The target is a Sel1 repeat protein from Rhabditida.

Target sequence: MNAEEVEKLQEERREYVKNIGIEYRYGCYEEKRADSCHLLAEYMEALEQNFKAAYTLFKQNCEERKYPKSCYKYGMYLLAGKECTPDLTKMIEPMEVACDANLKQGCRRVFPINLHLASYHY

Starting binder sequence: GSREELERLLQELSELQVKLGKTYSEIKKTSGENNYELVKELERVLDEISDVLDEIAEVMERM

Predicted complex (target, then binder):
């Protein structure tokens, strides 16, 4: 494949990625869909590297819509202290939402953290 | 026997809990900056604790 063909494919890929962002913004802000807001937050995190905007949207989507995947991400930000103060106690409720929705990763965070917190409270 | 297996798992759980506390203490010191490897380590410890808890439950069902 020559340089002109490579550049054309890269331009098509950039345009595709840009259009996905427009679609997610419309779904989130105009249609108010929880799944679109989650995907927009993922887009902000992975492709724009805008962790503050992503955190804010994951948090809002979790607290207002109880969207399980957003709750998991919000909990992981709280665990890492990324864009927020690290807080194991505060992450439990979001992770419980994820666990209750059969996101196995949520359960794999909730149970060990609850055990740890119980050990340090008495 | 099952009793000896349970005792081994409880010792492993105790060691993992210490490791969890130490790793989380280090994460708190970072204030959220440049802590990717520490967060990955904490995730591994949480996964291991979850696995050990599952094993304990299975052993206890056989006792």
């Amino acid at each position: 494949m020559n340089a002109e063909e490579v550049e054309k494919l890269q331009e098509e890929r950039r345009e595709y990625v840009k259009n996905i962002g427009i679609e997610y913004r419309y779904g989130c802000y105009e249609e108010k869909r929880a799944d679109s807001c989650h995907l927009l937050a993922e887009y902000m995190e992975a492709l724009e590297q805008n962790f503050k905007a992503a955190y804010t949207l994951f948090k809002q989507n979790c607290e207002e819509r109880k969207y399980p995947k957003s709750c998991y991400k919000y909990g992981m930000y709280l665990l890492a202290g990324k864009e927020c103060t690290p807080d194991l106690t505060k992450m439990i409720e979001p992770m419980e939402v994820a666990c209750d929705a059969n996101l196995k990763q949520g359960c794999r965070r909730v149970f060990p953290i609850n055990l740890h917190l119980a050990s340090y409270h008495y | 026997g099952s009793r000896e297996e349970l005792e081994r798992l409880l010792q492993e759980l105790s060691e993992l809990q210490v490791k969890l506390g130490k790793t989380y203490s280090e994460i708190k010191k970072t204030s959220g900056e440049n802590n990717y490897e520490l967060v990955k380590e904490l995730e591994r410890v949480l996964d291991e604790i979850s696995d050990v808890l599952d094993e304990i439950a299975e052993v206890m069902e056989r006792m």

All structures and binding outcomes here are computed predictions, and none has been checked by experiment.

The first variant combines G32W, E43A and L46V. The binder's loop residue G32 grazes target G81, while on its second helix E43 rests on target M76 and L46 on P112 and I113. What is the call: keep, cut or indifferent?

Prediction: Cut; modelled binding worsens, so the starting design remains the parent. W32 reaches target F51, G81 and K82, but A43 loses M76 and only brushes R109, and V46 trades I113 for R109. Shortening two helix side chains may cost more than the tryptophan adds.

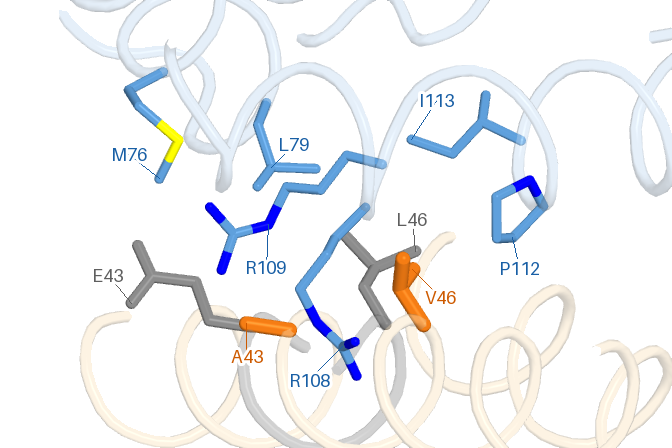
Binder substitutions L46V and E43A near target M76, R109, P112 and I113, with old side chains gray, new ones orange and target residues blue. These views use one predicted model apiece and draw its polar contacts as dashes; some don't hold up in repeat predictions, and the text doesn't count them.

On the binder's second helix, L42 lies against target L79 and I49 against target P112. Is a variant with L42A and I49E worth pursuing?

Prediction: No, it is expected to bind far worse, and no reliable complex emerges. Alanine shrinks one nonpolar contact and glutamate brings charge to another, so either could be responsible.

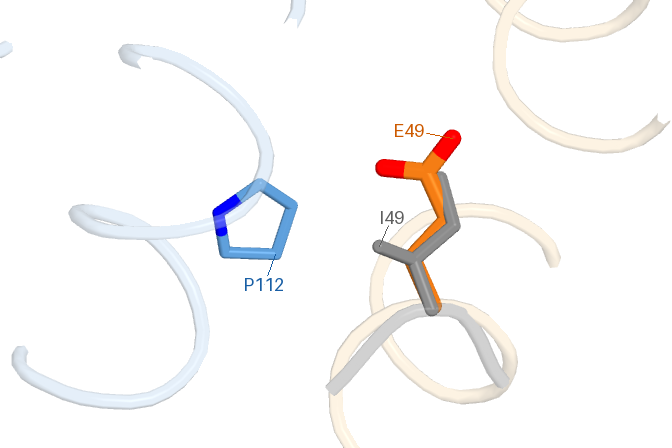
Binder substitution I49E beside target P112.

E43Y puts an aromatic ring where the binder's glutamate meets target M76. Is that bad news for binding?

Prediction: Yes, computed binding suffers badly, and the binder has no dependable placement. Although tyrosine can pair well with methionine, this site may lack room for a rigid ring.

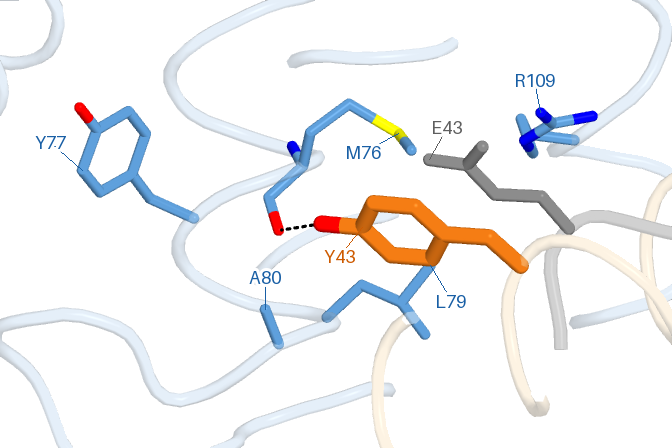
Binder substitution E43Y among target M76, Y77, L79, A80 and R109.

Q17W, Y24F and K28I all fall on the binder's first helix. Q17 touches target L115, Y24 lies on P86 and L88 and hydrogen-bonds to the D87 backbone, and K28 skims P86. Will this variant bind worse?

Prediction: Yes, far worse in the model, which cannot settle on a complex. All three substitutions remove polar groups and tryptophan adds considerable bulk, but this variant alone cannot separate their effects.

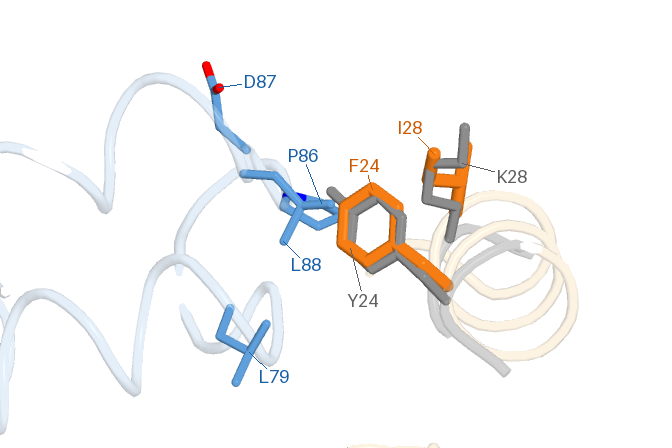
Binder substitutions Y24F and K28I near target L79, P86, D87 and L88.

L46D, D47E and L53N alter the second helix. Binder L46 covers target P112 and I113, D47 forms salt bridges with R108 and R109 plus a backbone hydrogen bond with R108, and L53 just reaches L115. Keep, cut or indifferent?

Prediction: Cut; predicted binding falls steeply, with no trustworthy docking. Burying aspartate against proline and isoleucine is a plausible cause, since a charge pays heavily for leaving water. The other substitutions may contribute.

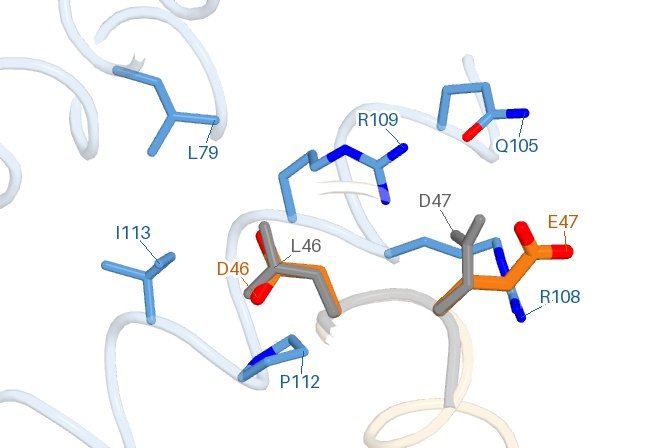
Binder substitutions L46D and D47E overlaid on the parent's pose, near target R108, R109, P112 and I113.

L20F and Y24F place two phenylalanines on the first helix. Binder L20 contacts target H116, and Y24 sits on P86 and L88 with its hydrogen bond to the D87 backbone. Is this pair worth pursuing?

Prediction: Yes, it is predicted to bind better and becomes the parent. F20 keeps H116 and adds target L88, while F24 gives up the hydrogen bond, keeps P86 and L88, and adds L79. The rings probably cover this largely nonpolar patch more fully, though neither can be credited alone. The result also suggests that Y24F was not the main problem in its earlier combination.

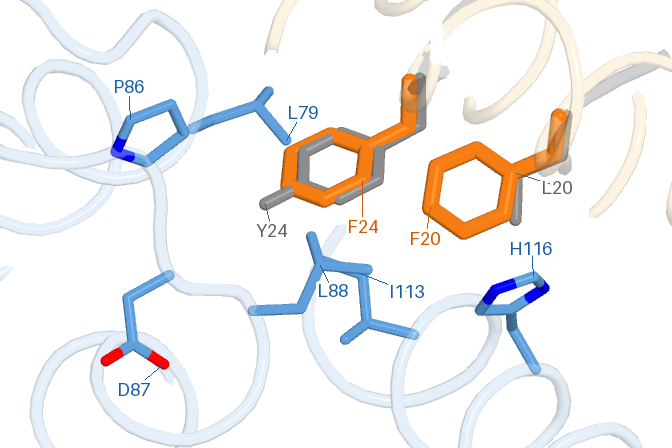
Binder substitutions Y24F and L20F near target L79, P86, L88 and H116.

Next come L42V, S50E and D51W. Binder L42 leans on target L79, S50 touches and hydrogen-bonds to target R108, and D51 forms a salt bridge with that arginine. Do these substitutions spell trouble?

Prediction: Yes, modelled binding drops sharply, leaving no credible bound structure. Tryptophan removes a charge partner for R108, glutamate may be too large to replace it from position 50, and valine may fall short of L79.

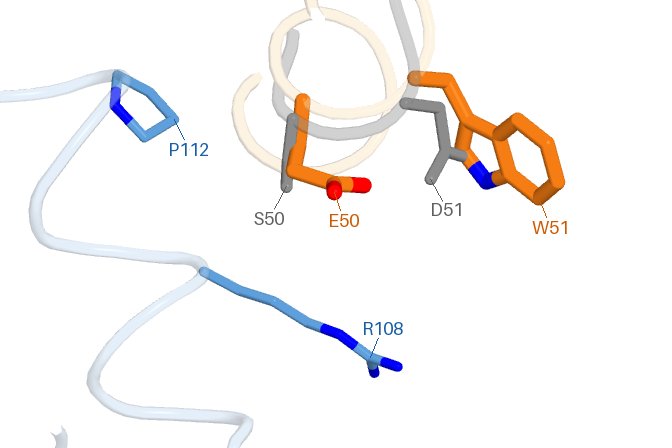
Binder substitutions S50E and D51W near target R108 and P112.

Q17N shortens a first-helix amide side chain by one carbon. In the parent, Q17 rests on target L115 and hydrogen-bonds to S119. Is this variant going to bind worse?

Prediction: No, better by the computation, and Q17N is carried forward. N17 leaves L115, keeps the S119 bond, and both touches and hydrogen-bonds to target H116. Binder F20 also picks up target I113. The shorter side chain seems to hold its amide at a suitable distance for two polar partners.

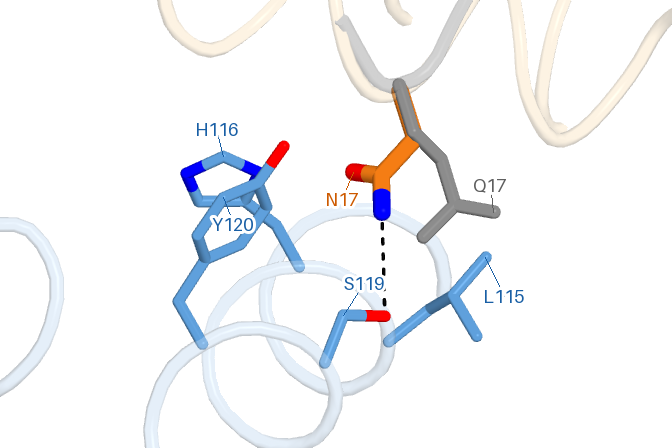
Binder substitution Q17N beside target L115, H116, S119 and Y120.

S31P changes a binder loop residue that has only slight contact with target G81. What is the verdict: keep, cut or indifferent?

Prediction: Indifferent; expected binding is about flat, and the parent keeps S31. Proline merely grazes target A80 and G81, so the loop appears to accept its rigidity without gaining much.

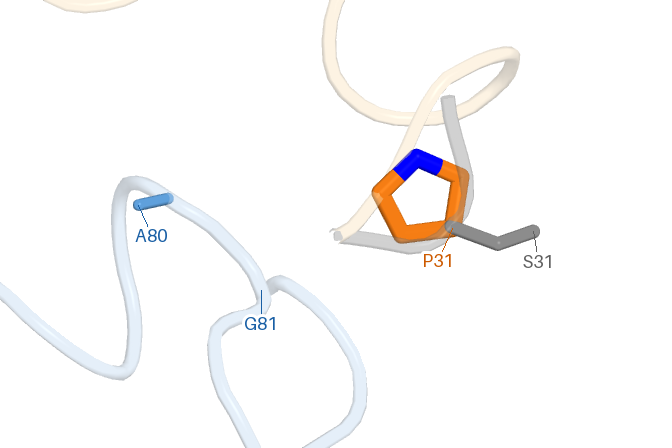
Binder substitution S31P near target A80 and G81.

F24E and E33R introduce one charge and reverse another. Binder F24 nestles against target L79, P86 and L88, while loop residue E33 has no lasting target contact. Is this variant worth taking further?

Prediction: No, its predicted binding is much poorer, and its position on the target is uncertain. F24E is the likelier cause, because it offers a carboxylate to three nonpolar side chains.

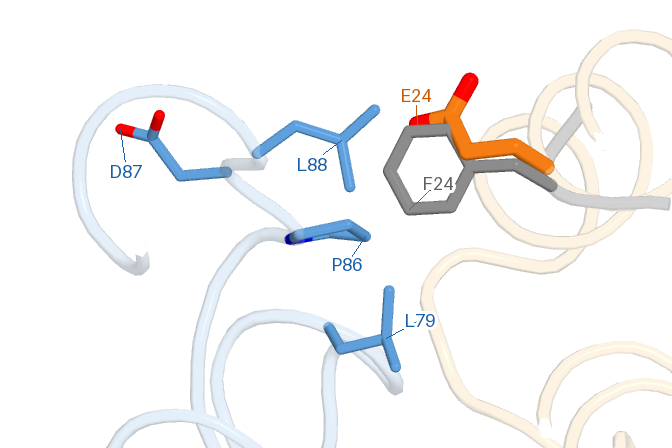
Binder substitution F24E facing target L79, P86, D87 and L88.

L53M gives the second helix a longer, more flexible side chain where the parent's leucine just brushes target F111. Is this bad news for binding?

Prediction: No, the computed effect is roughly neutral, and the parent stays as it is. M53 settles against F111, but that closer contact brings no clear gain by itself.

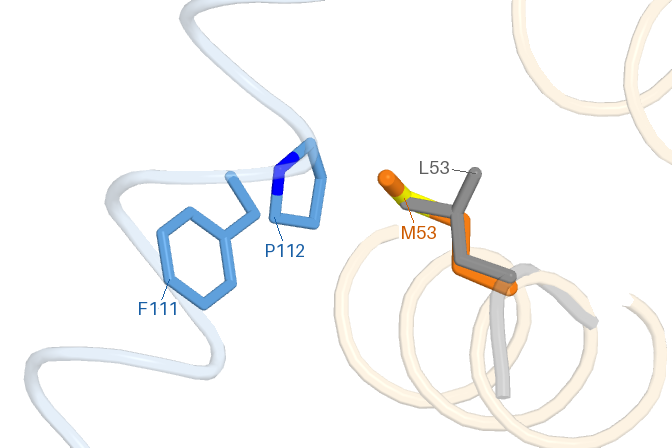
Binder substitution L53M beside target F111 and P112.

Consider N35V with L46Y. Binder N35, in the loop, hydrogen-bonds to the backbone of target A80, and L46 now lies against target R109 and P112. Will the variant bind worse?

Prediction: Yes, it is expected to be far weaker, with no convincing binding mode. Valine's side chain cannot hydrogen-bond, and tyrosine may overfill the space that leucine occupies.

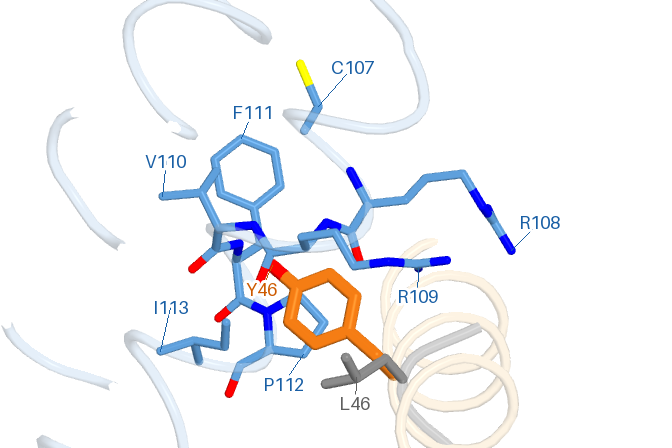
Binder substitution L46Y overlaid on the parent's pose, among target R108, R109, P112 and I113.

E43D keeps the negative charge but shortens the binder side chain that rests on target M76. Keep, cut or indifferent?

Prediction: Cut; binding weakens in the model. D43 gains a salt bridge with target R109 but loses M76. Taken with the alanine and tyrosine variants, this suggests that the site suits a long, slender side chain, and that an exposed salt bridge does not repay the lost packing.

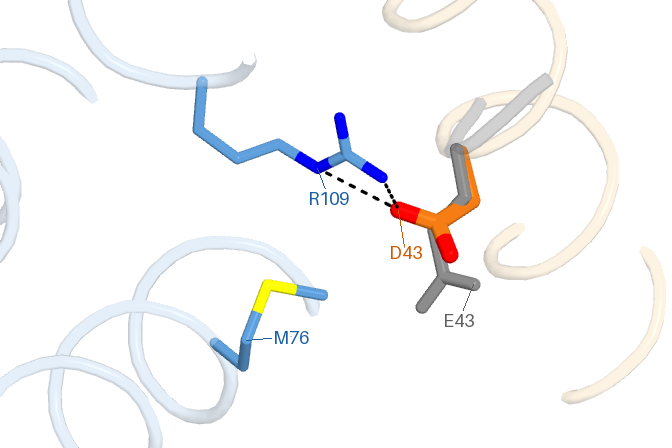
Binder substitution E43D near target M76 and R109.

F20L restores the starting leucine where binder F20 touches target L88, I113 and H116. With it comes L46H, at the residue lying on target R109 and P112. Is the combination worth pursuing?

Prediction: No, predicted binding is far worse, and no complex can be trusted. Leucine at 20 allowed docking in the starting design, so suspicion falls more on the polar histidine ring at 46.

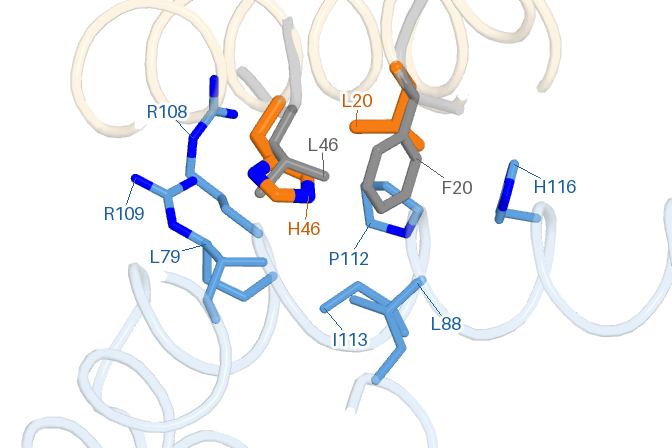
Binder substitutions L46H and F20L overlaid on the parent's pose, near target L88, R109, P112, I113 and H116.

I49M, S50A and L53M cluster on the second helix. Binder I49 contacts target P112, S50 touches and hydrogen-bonds to R108, and L53 lightly meets F111. Is this trio bad news?

Prediction: No, good news: modelled binding rises, and this variant becomes the parent. M49 keeps P112, A50 lies against R108 without the hydrogen bond, and M53 spans F111 and P112. Binder D54 gains a salt bridge to R108, and L46 regains target I113 as F20 loses it. Flexible methionines may mould around the proline, while alanine favors the helix. L53M alone changed little, so the gain probably needs at least one of the other two substitutions.

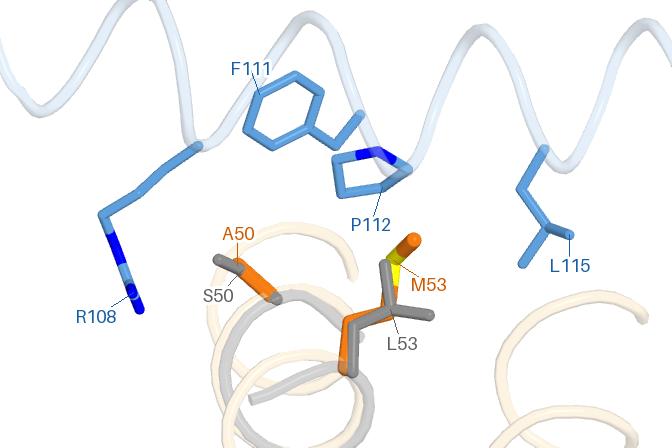
Binder substitutions S50A and L53M near target R108, F111, P112 and L115.

L13M, I27V and V39I exchange one nonpolar residue for another. On the first helix, binder L13 touches target L115 and I27 touches A80, which V39 also meets from the second helix. Is this variant going to bind worse?

Prediction: No, it is expected to bind about equally, so the parent is retained. All three keep their partners. Binder L46 adds target L79 and M53 adds L115, while N35 loses its bond to A80. These sites seem to tolerate modest size changes, though opposing effects could be cancelling.

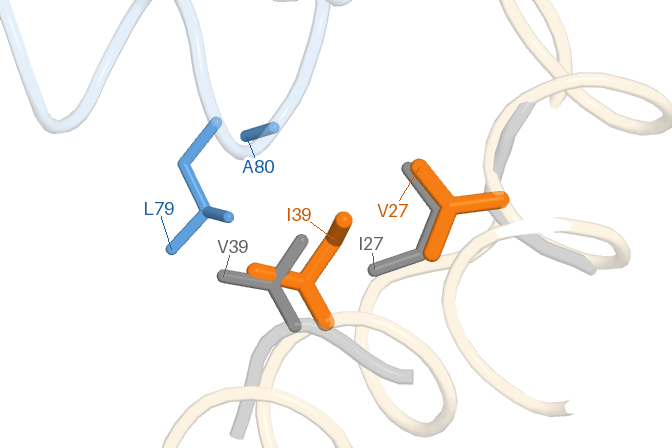
Binder substitutions I27V and V39I near target L79 and A80.

E33P puts proline at a binder loop position with no persistent target contact. What is the call: keep, cut or indifferent?

Prediction: Indifferent; computed binding hardly moves, and E33 stays. P33 also remains clear of the target, which probably explains the small effect.

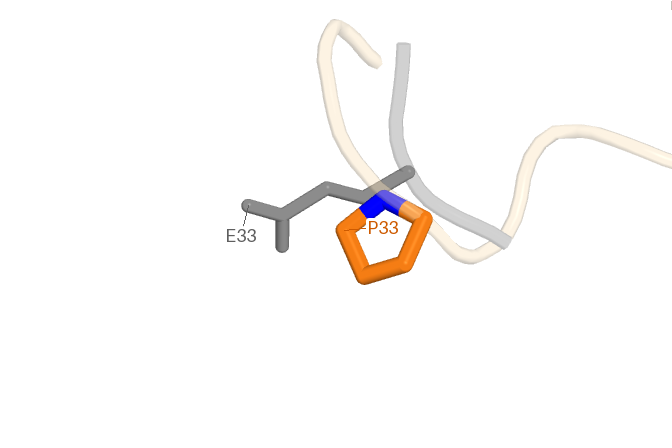
Binder substitution E33P, with no target residue close enough to be drawn.

Now take F20W, F24R and V39I. Binder F20 rests on target L88 and H116, F24 on L79, P86 and L88, and V39 on A80. Is this variant worth pursuing?

Prediction: No, it is predicted to bind much worse and finds no reliable placement, so the parent stands. V39I was tolerated in an earlier combination, which points toward arginine's charge on the nonpolar patch, tryptophan's bulk, or both.

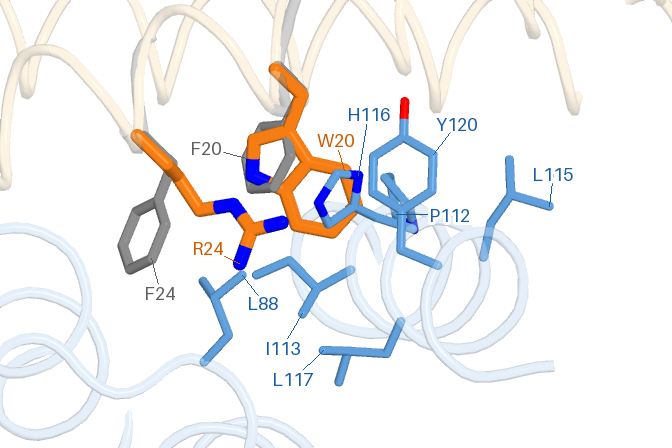
Binder substitutions F20W and F24R overlaid on the parent's pose, near target L88, I113, L115 and H116.

The best design carries Q17N, L20F, Y24F, I49M, S50A and L53M. It has a confidently modelled interface and is predicted to bind far better than the starting design.

Final binder sequence: GSREELERLLQELSELNVKFGKTFSEIKKTSGENNYELVKELERVLDEMADVMDEIAEVMERM

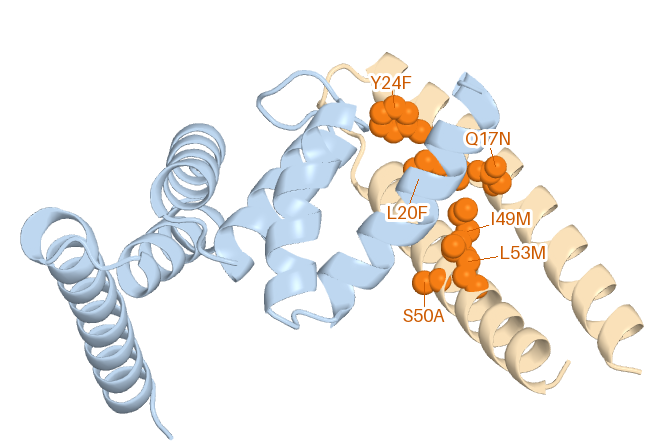
The whole final complex, with the target pale blue, the binder pale orange and side chains that differ from the start shown as orange spheres.

For this target, the predictions favor closely fitted nonpolar side chains with a few well-placed polar partners. On the binder's first helix, they favor phenylalanines at 20 and 24 to cover target L79, P86, L88 and H116, and asparagine at 17 to hydrogen-bond with H116 and S119. Binder positions 13, 27 and 39 accept similar aliphatic residues, while loop positions 31 and 33 take proline with little effect.

On the second helix, the favored arrangement has L42 against target L79, the long E43 against M76, and L46 against P112 and I113. Methionines at 49 and 53 over target P112 and F111 do well together with a small alanine at 50. Binder D47, D51 and D54 supply negative charge to target R108, with D47 also reaching R109, although their separate contributions are untested.

The predictions argue against charge at binder positions 24, 46 and 49, against shortening 42 or 43, and against a ring at 43 or 46. Every variant that replaces L46 fares worse. Only the cautions at 43 rest on single substitutions, so the others are inferences from combined changes.